# Fitting a minibinder to a RelE/ParE family protein

The target was a RelE/ParE family plasmid stabilization protein from Collinsella: MAYRLSISREAQREYRDIVSYLVDVLRGPQAARHFMSEFERQVSIVRDQPEAFELCHLPELAARGYRSVAVMRYTVLYKVIADRVVIAHIFHQSQDYACLV

The starting design was an 82-residue minibinder: NEVDIDTFQISAKVEYLKLLAREIRDAKRALRELRRESGGDPDAKGENGMTPEELAQFIRDAERFYRNFAKQVAAEIARAQQ

The binder's N-terminal loop paired with a target strand at Leu5 and Ile7. Its first helix lay across the target's helices, where hydrophobic residues such as Tyr15, Val23, Met36 and Phe39 sat among charged ones, and its second helix reached target Arg33.

All structures and binding effects described here were computed, not measured. Each trial edited the binder and was compared with the parent, the best design up to that point.

## The N-terminal loop and the start of helix 1

Trial 1 changed Glu2 to Trp and Val3 to Met, and predicted binding was essentially unchanged. Tryptophan traded a hydrogen bond to target Ser6 and a salt bridge to target Arg84 for broader packing, which may have compensated. Methionine kept the backbone hydrogen bond to target Ile7, a bond that many residues can make.

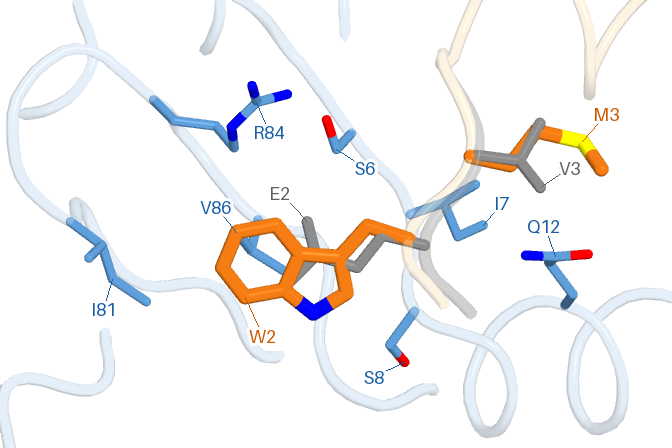
Glu2 to Trp and Val3 to Met near target Ser6, Ile7 and Arg84, with old side chains gray, new ones orange and target residues blue. In every panel, a dashed line is a polar contact in that particular model; the discussion ignores those that don't recur across predictions.

In trial 2, Val3 to Met with Phe8 to Glu greatly reduced predicted binding. The variant could not be placed reliably on the target. Phe8 had rested against target Ile7, Gln12 and Tyr15, and since Met3 had just been tolerated, a carboxylate on this largely nonpolar patch was the likelier cause.

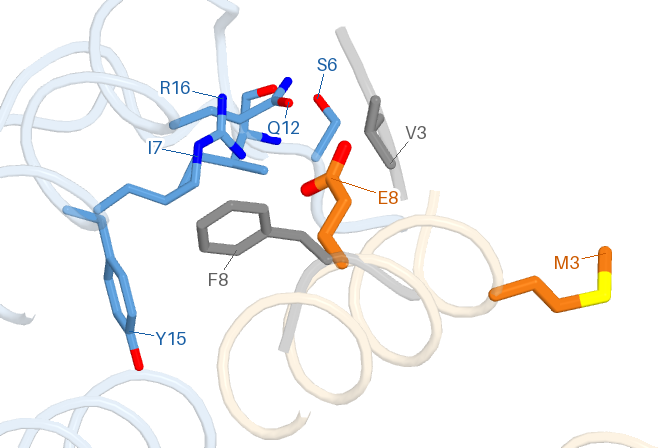
Phe8 to Glu and Val3 to Met, overlaid on the parent's pose, near target Ile7, Gln12 and Tyr15.

Trial 3 combined Glu2 to Lys, Asp4 to Leu and Asp6 to Glu. The predicted effect was strongly negative, and no dependable binding mode emerged. Glu2 and Asp6 had formed salt bridges with target Arg84 and Arg47, respectively. Lysine may have turned attraction into repulsion, but the edits could not be separated.

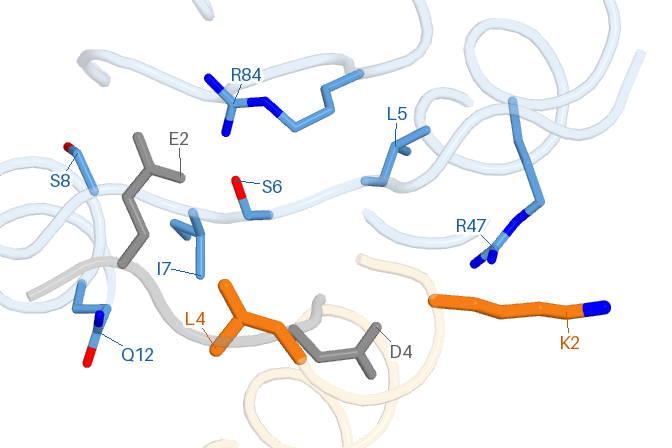
Glu2 to Lys and Asp4 to Leu, overlaid on the parent's pose, near target Ser6, Arg47 and Arg84.

Phe8 to Ser, alone in trial 4, was predicted to destabilize the complex severely, leaving the binder's placement uncertain. Small, polar serine presumably could not replace the ring against target Ile7 and Tyr15. Losing that ring was therefore costly even without an added charge.

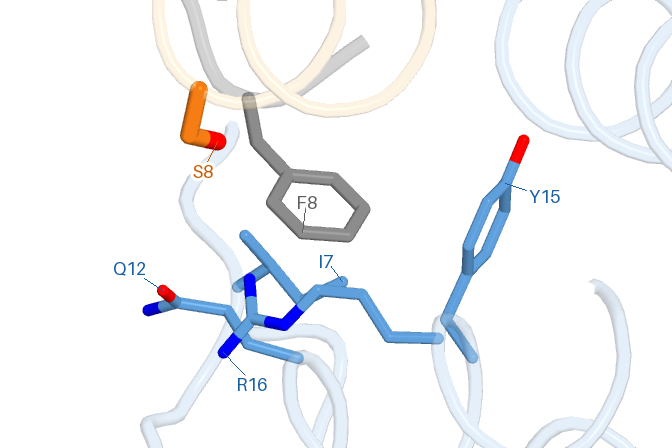
Phe8 to Ser, overlaid on the parent's pose, near target Ile7, Gln12 and Tyr15.

## The two helices and the adjoining loop

Trial 5 changed Phe58 to Tyr in helix 2, and predicted binding improved. Phenylalanine had made no consistent target contact, whereas tyrosine grazed target Pro29. Elsewhere, binder Arg22 gained a salt bridge to target Asp24. A hydroxyl can suit an interface's edge, though so light a touch hardly explained the gain. This variant became the parent.

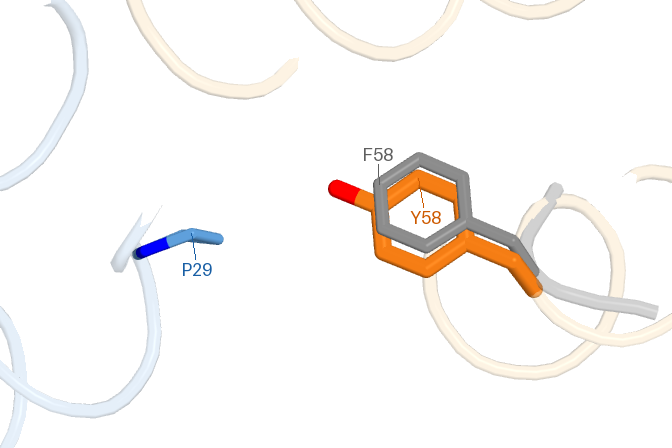
Phe58 to Tyr beside target Pro29.

Ile5 to Asn, Glu15 to Ile and Tyr16 to Arg sharply reduced predicted binding in trial 6. Asn5 kept the backbone bond to target Leu5 but lost isoleucine's packing with target Ile7, Phe39 and Val43. Arg16 retained only target Met36, giving up Val23, Pro29 and Ala32 on the target. Both polar replacements probably suited these hydrophobic surfaces poorly, outweighing Ile15's new contact with target Met36.

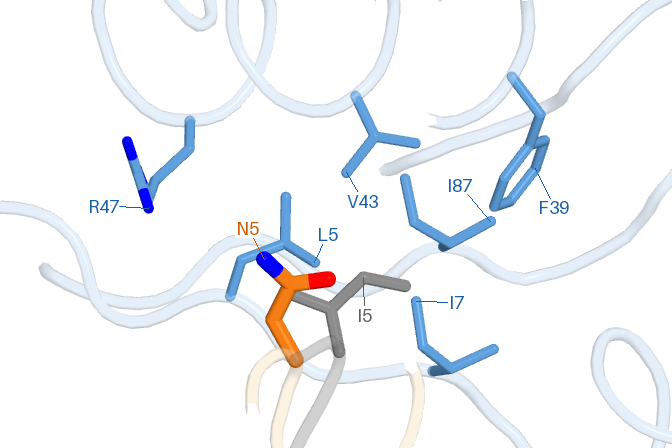
Ile5 to Asn among target Leu5, Ile7, Phe39 and Val43.

Trial 7 introduced Asp4 to Leu, Ser11 to Asp and Gln72 to Tyr, with a negative predicted effect. None of the original residues had engaged the target closely. Leu4 now leaned on target Arg4, Tyr72 brushed target Glu40 and Asp11 found no lasting partner, so the contacts left the decline unexplained.

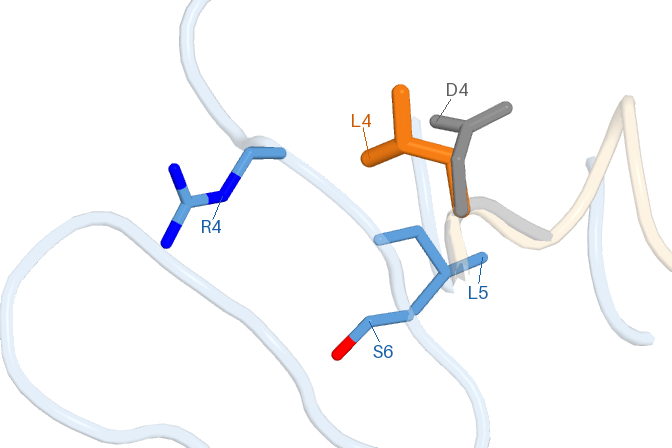
Asp4 to Leu beside target Arg4, Leu5 and Ser6.

Val3 to Ile left predicted binding about the same in trial 8. Both branched side chains lay against target Gln12 while the backbone bonded to target Ile7, so the extra carbon apparently added little.

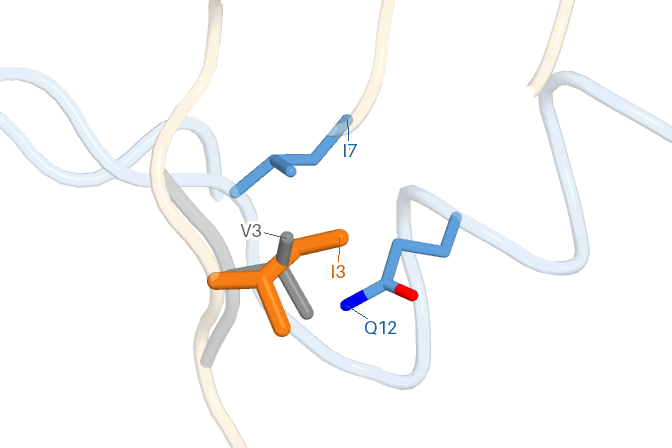
Val3 to Ile beside target Ile7 and Gln12.

In trial 9, Asn1 to Leu, Ala12 to Ser and Tyr16 to Pro were predicted to destabilize the complex greatly. Binder positions 1 and 12 kept their contacts. Pro16 touched target Val19 and Met36 but lost tyrosine's wider packing and its hydrogen bond to the backbone of target Pro29. Proline also lacks the amide hydrogen that helices depend on, making it the main suspect.

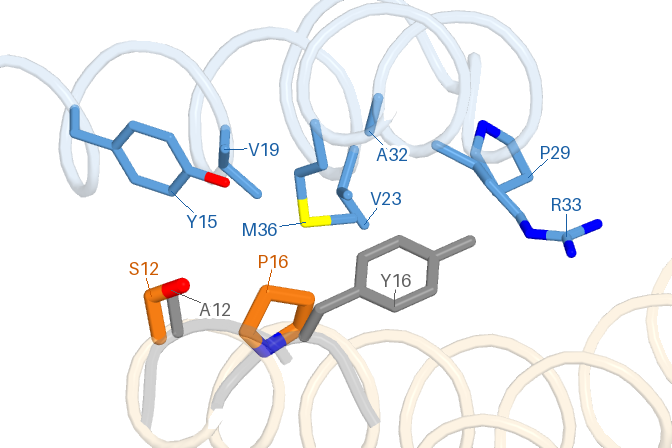
Tyr16 to Pro and Ala12 to Ser near target Tyr15, Val19, Pro29 and Met36.

Trial 10, Phe69 to Asn, had a neutral predicted effect. In this parent the ring had no persistent target contact, so there was probably little to lose. Asparagine formed a hydrogen bond to target Arg33, perhaps merely replacing bonds to water, and was not carried forward.

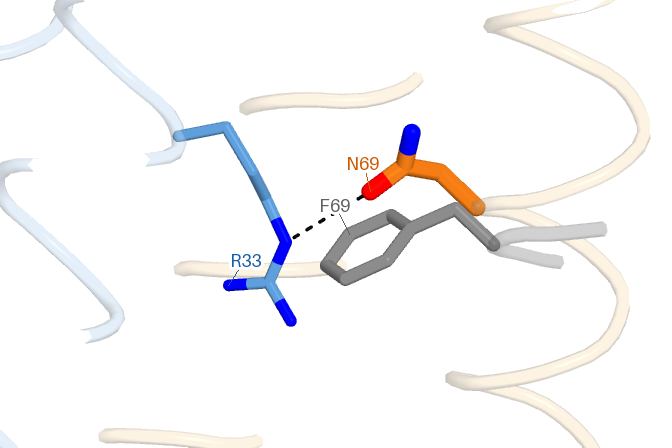
Phe69 to Asn beside target Arg33.

## The strand pairing and the interface rim

Trial 11 changed Glu2 to Thr, Val3 to Thr and Asp4 to Trp, and predicted binding fell steeply. Position 2 lost its contacts, Thr3 only grazed target Arg47, and Trp4 scarcely met target Leu5. The backbone bonds to target Leu5 and Ile7 both vanished, suggesting that these side chains together had pulled the loop off the strand.

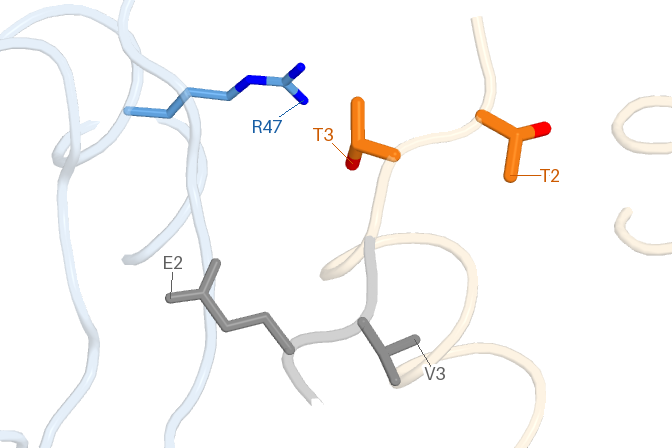
Glu2 to Thr and Val3 to Thr near target Arg47, with the parent overlaid on the new pose.

The predicted effect of Glu2 to Arg, Asp4 to Val and Phe8 to Asp in trial 12 was strongly negative. No trustworthy placement was found. Removing the Phe8 ring might have been enough, as in trial 4, although arginine near target Arg84 could have added repulsion.

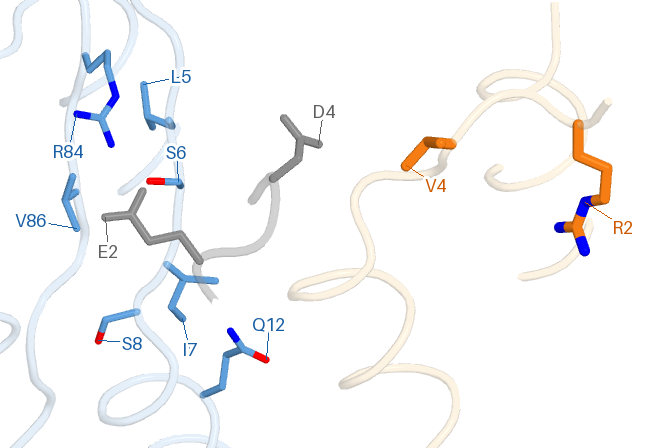
Glu2 to Arg and Asp4 to Val, overlaid on the parent's pose, near target Ser6 and Arg84.

Trial 13 paired Glu2 to Met with Phe65 to Gly and improved predicted binding. Methionine gave up glutamate's polar bonds and lay against target Ser6, Ser8 and Val86. Glycine hardly reached target Arg33, where the ring had packed. Binder Tyr16 now met that arginine, and binder Ser11 hydrogen-bonded to target Arg16. Removing bulk may have let helix 1 settle, but neither edit was isolated. Both were carried forward.

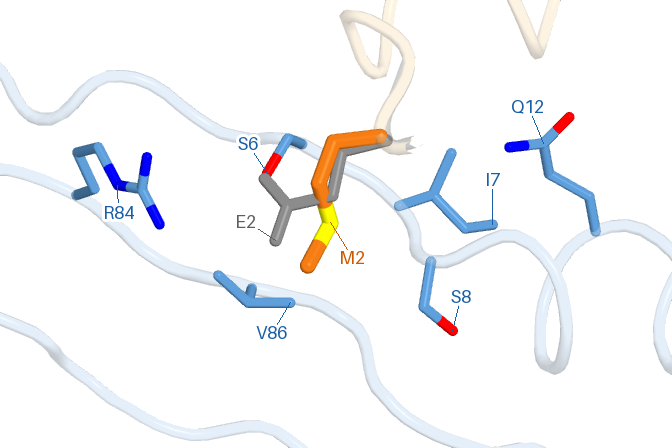
Glu2 to Met near target Ser6, Ser8, Arg84 and Val86.

In trial 14, Met2 to Glu, Glu23 to Leu and Asn48 to Phe were predicted to stabilize the complex. Glu2 recovered its hydrogen bond and salt bridge. Glu23 and Asn48 had only skimmed target Arg27. Now Leu23 nestled against target Val23, Arg27 and Pro29, and Phe48 lay against the same arginine, which also gained hydrogen bonds from binder Glu47 and Tyr58.

Arginine's aliphatic stem and flat head can accept nonpolar and aromatic neighbours, so fuller packing plausibly helped, though no single edit could be credited. All three entered the new parent.

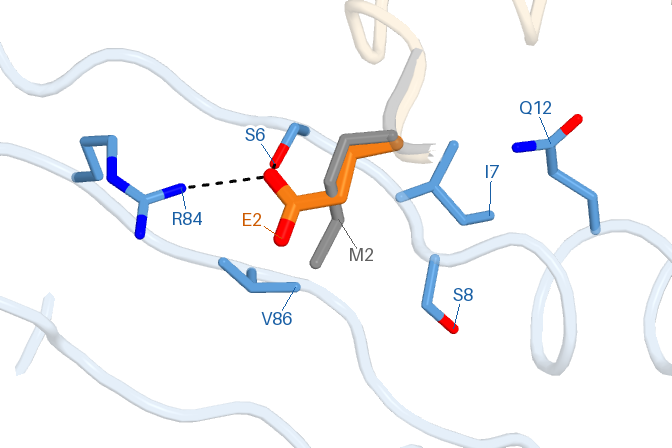
Met2 to Glu near target Ser6, Arg84 and Val86.

## Along the loop and helix 1

Glu2 to Tyr, Phe8 to Leu and Ser11 to Tyr reduced predicted binding in trial 15. The tyrosines lost the salt bridge to target Arg84 and the hydrogen bond to target Arg16, and binder Ile5 lost its backbone bond. Leu8 still touched target Ile7 and Gln12 but no longer target Tyr15 or Arg16, suggesting that a smaller hydrophobe only partly replaced the ring.

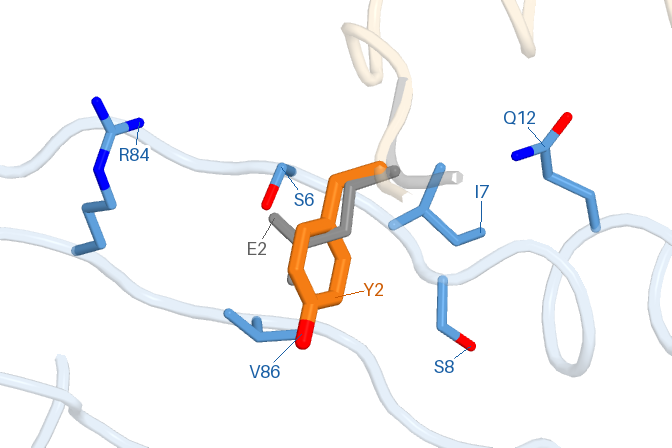
Glu2 to Tyr near target Ser6, Ser8, Arg84 and Val86.

Trial 16 changed Glu2 to Ser, leaving predicted binding effectively unchanged and the parent in place. Serine touched the target only lightly, without the bonds to target Ser6 and Arg84. Those bonds thus appeared dispensable, perhaps because water competed for them.

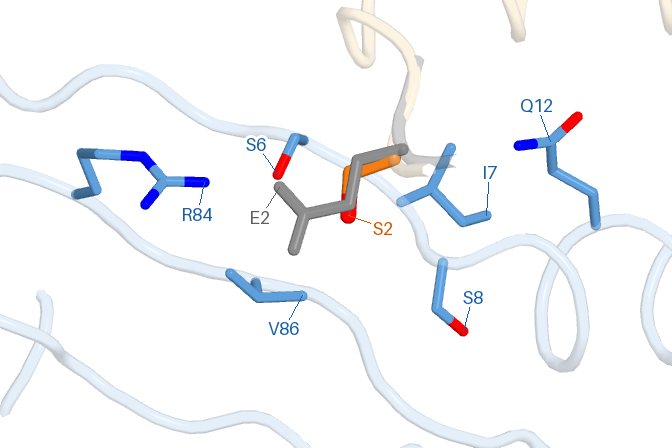
Glu2 to Ser near target Ser6, Arg84 and Val86.

With Val3 to Gln in trial 17, the predicted effect was neutral. Packing against target Gln12 disappeared while the backbone bond to target Ile7 survived. As with methionine and isoleucine here, the main chain seemed to matter more than the side chain.

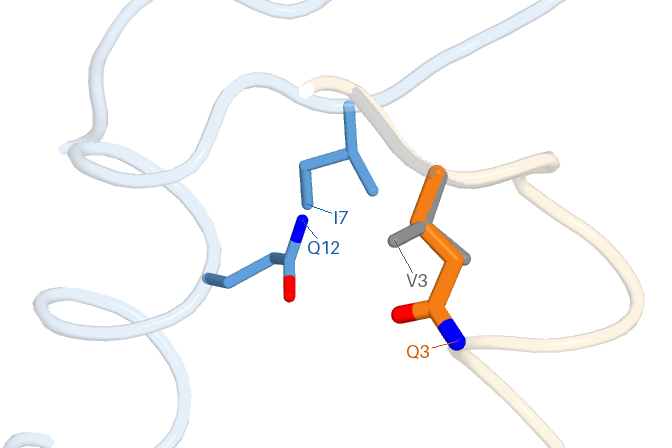
Val3 to Gln beside target Ile7 and Gln12.

Asp6 to Lys, in trial 18, made no clear difference to predicted binding. The charge reversal removed the salt bridge to target Arg47, and lysine found no regular partner. Its flexible chain may simply have turned toward solvent. The parent kept Asp6.

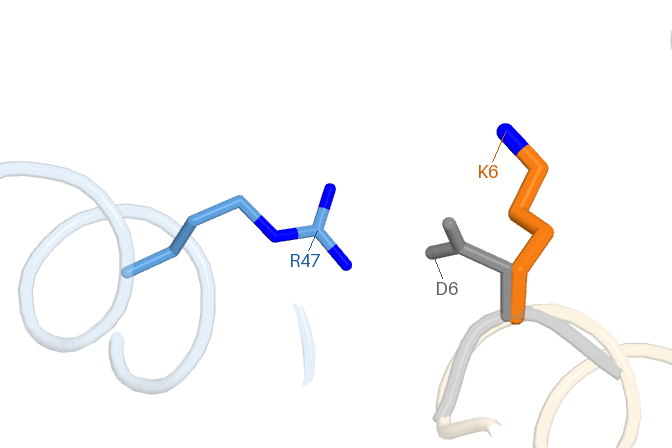
Asp6 to Lys near target Arg47.

Trial 19 combined Asp4 to Tyr, Phe8 to Tyr and Tyr16 to Arg, and predicted binding was greatly reduced. The complex could not be modelled with confidence. Asp4 had made little contact, but Tyr16 had spanned a broad patch including target Val19, Val23, Ala32 and Met36. Arginine probably fitted it poorly, as in trial 6, though a hydroxyl at binder position 8 might also have interfered.

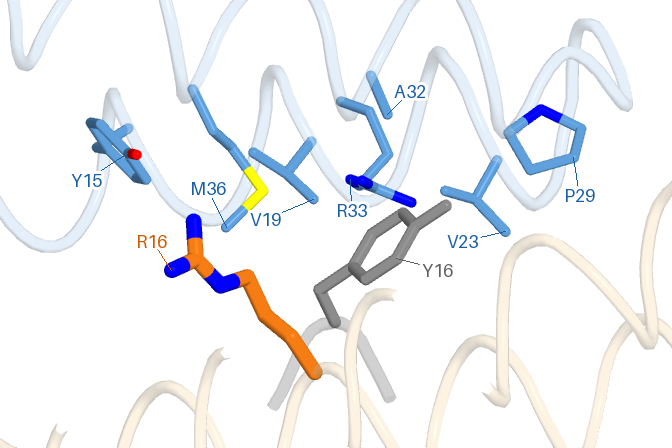
Tyr16 to Arg, overlaid on the parent's pose, near target Val19, Val23, Pro29 and Met36.

## The whole interface

The best design came from trial 14. It differed from the start by Glu23 to Leu, Asn48 to Phe, Phe58 to Tyr and Phe65 to Gly, and its predicted binding was greatly improved.

Its sequence was: NEVDIDTFQISAKVEYLKLLARLIRDAKRALRELRRESGGDPDAKGEFGMTPEELAQYIRDAERGYRNFAKQVAAEIARAQQ

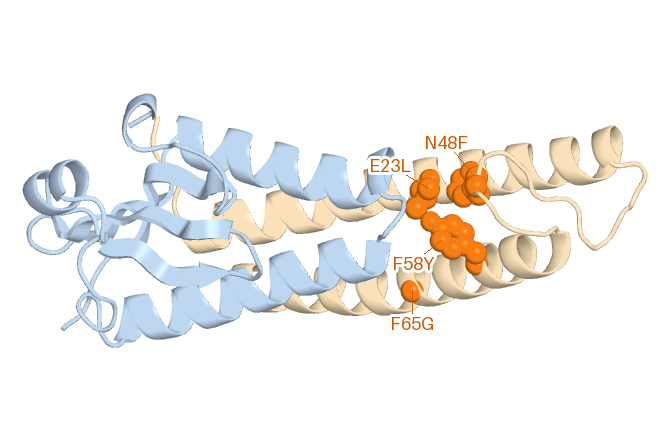
The final complex, with the target pale blue, the binder pale orange and side chains that differ from the start as orange spheres.

The predictions favored a binder with hydrophobic anchors along helix 1: Ile5 against target Phe39 and Val43, Phe8 against target Ile7 and Tyr15, and Tyr16 across target Val23, Pro29 and Met36. Only Phe8 was tested alone, so its case was the firmest. They also favored keeping the backbone of binder positions 3 and 5 paired with the target strand, while side chains at binder positions 2, 3, 6 and 69 tolerated the single edits tried.

Around target Arg27 and Pro29, the predictions preferred binder Tyr58 and, within a combined change, nonpolar Leu23 and aromatic Phe48. Binder position 65 needed no large side chain. They disfavored variants with charged or small polar residues at the anchors, proline at position 16, or combined loop edits that broke the strand pairing.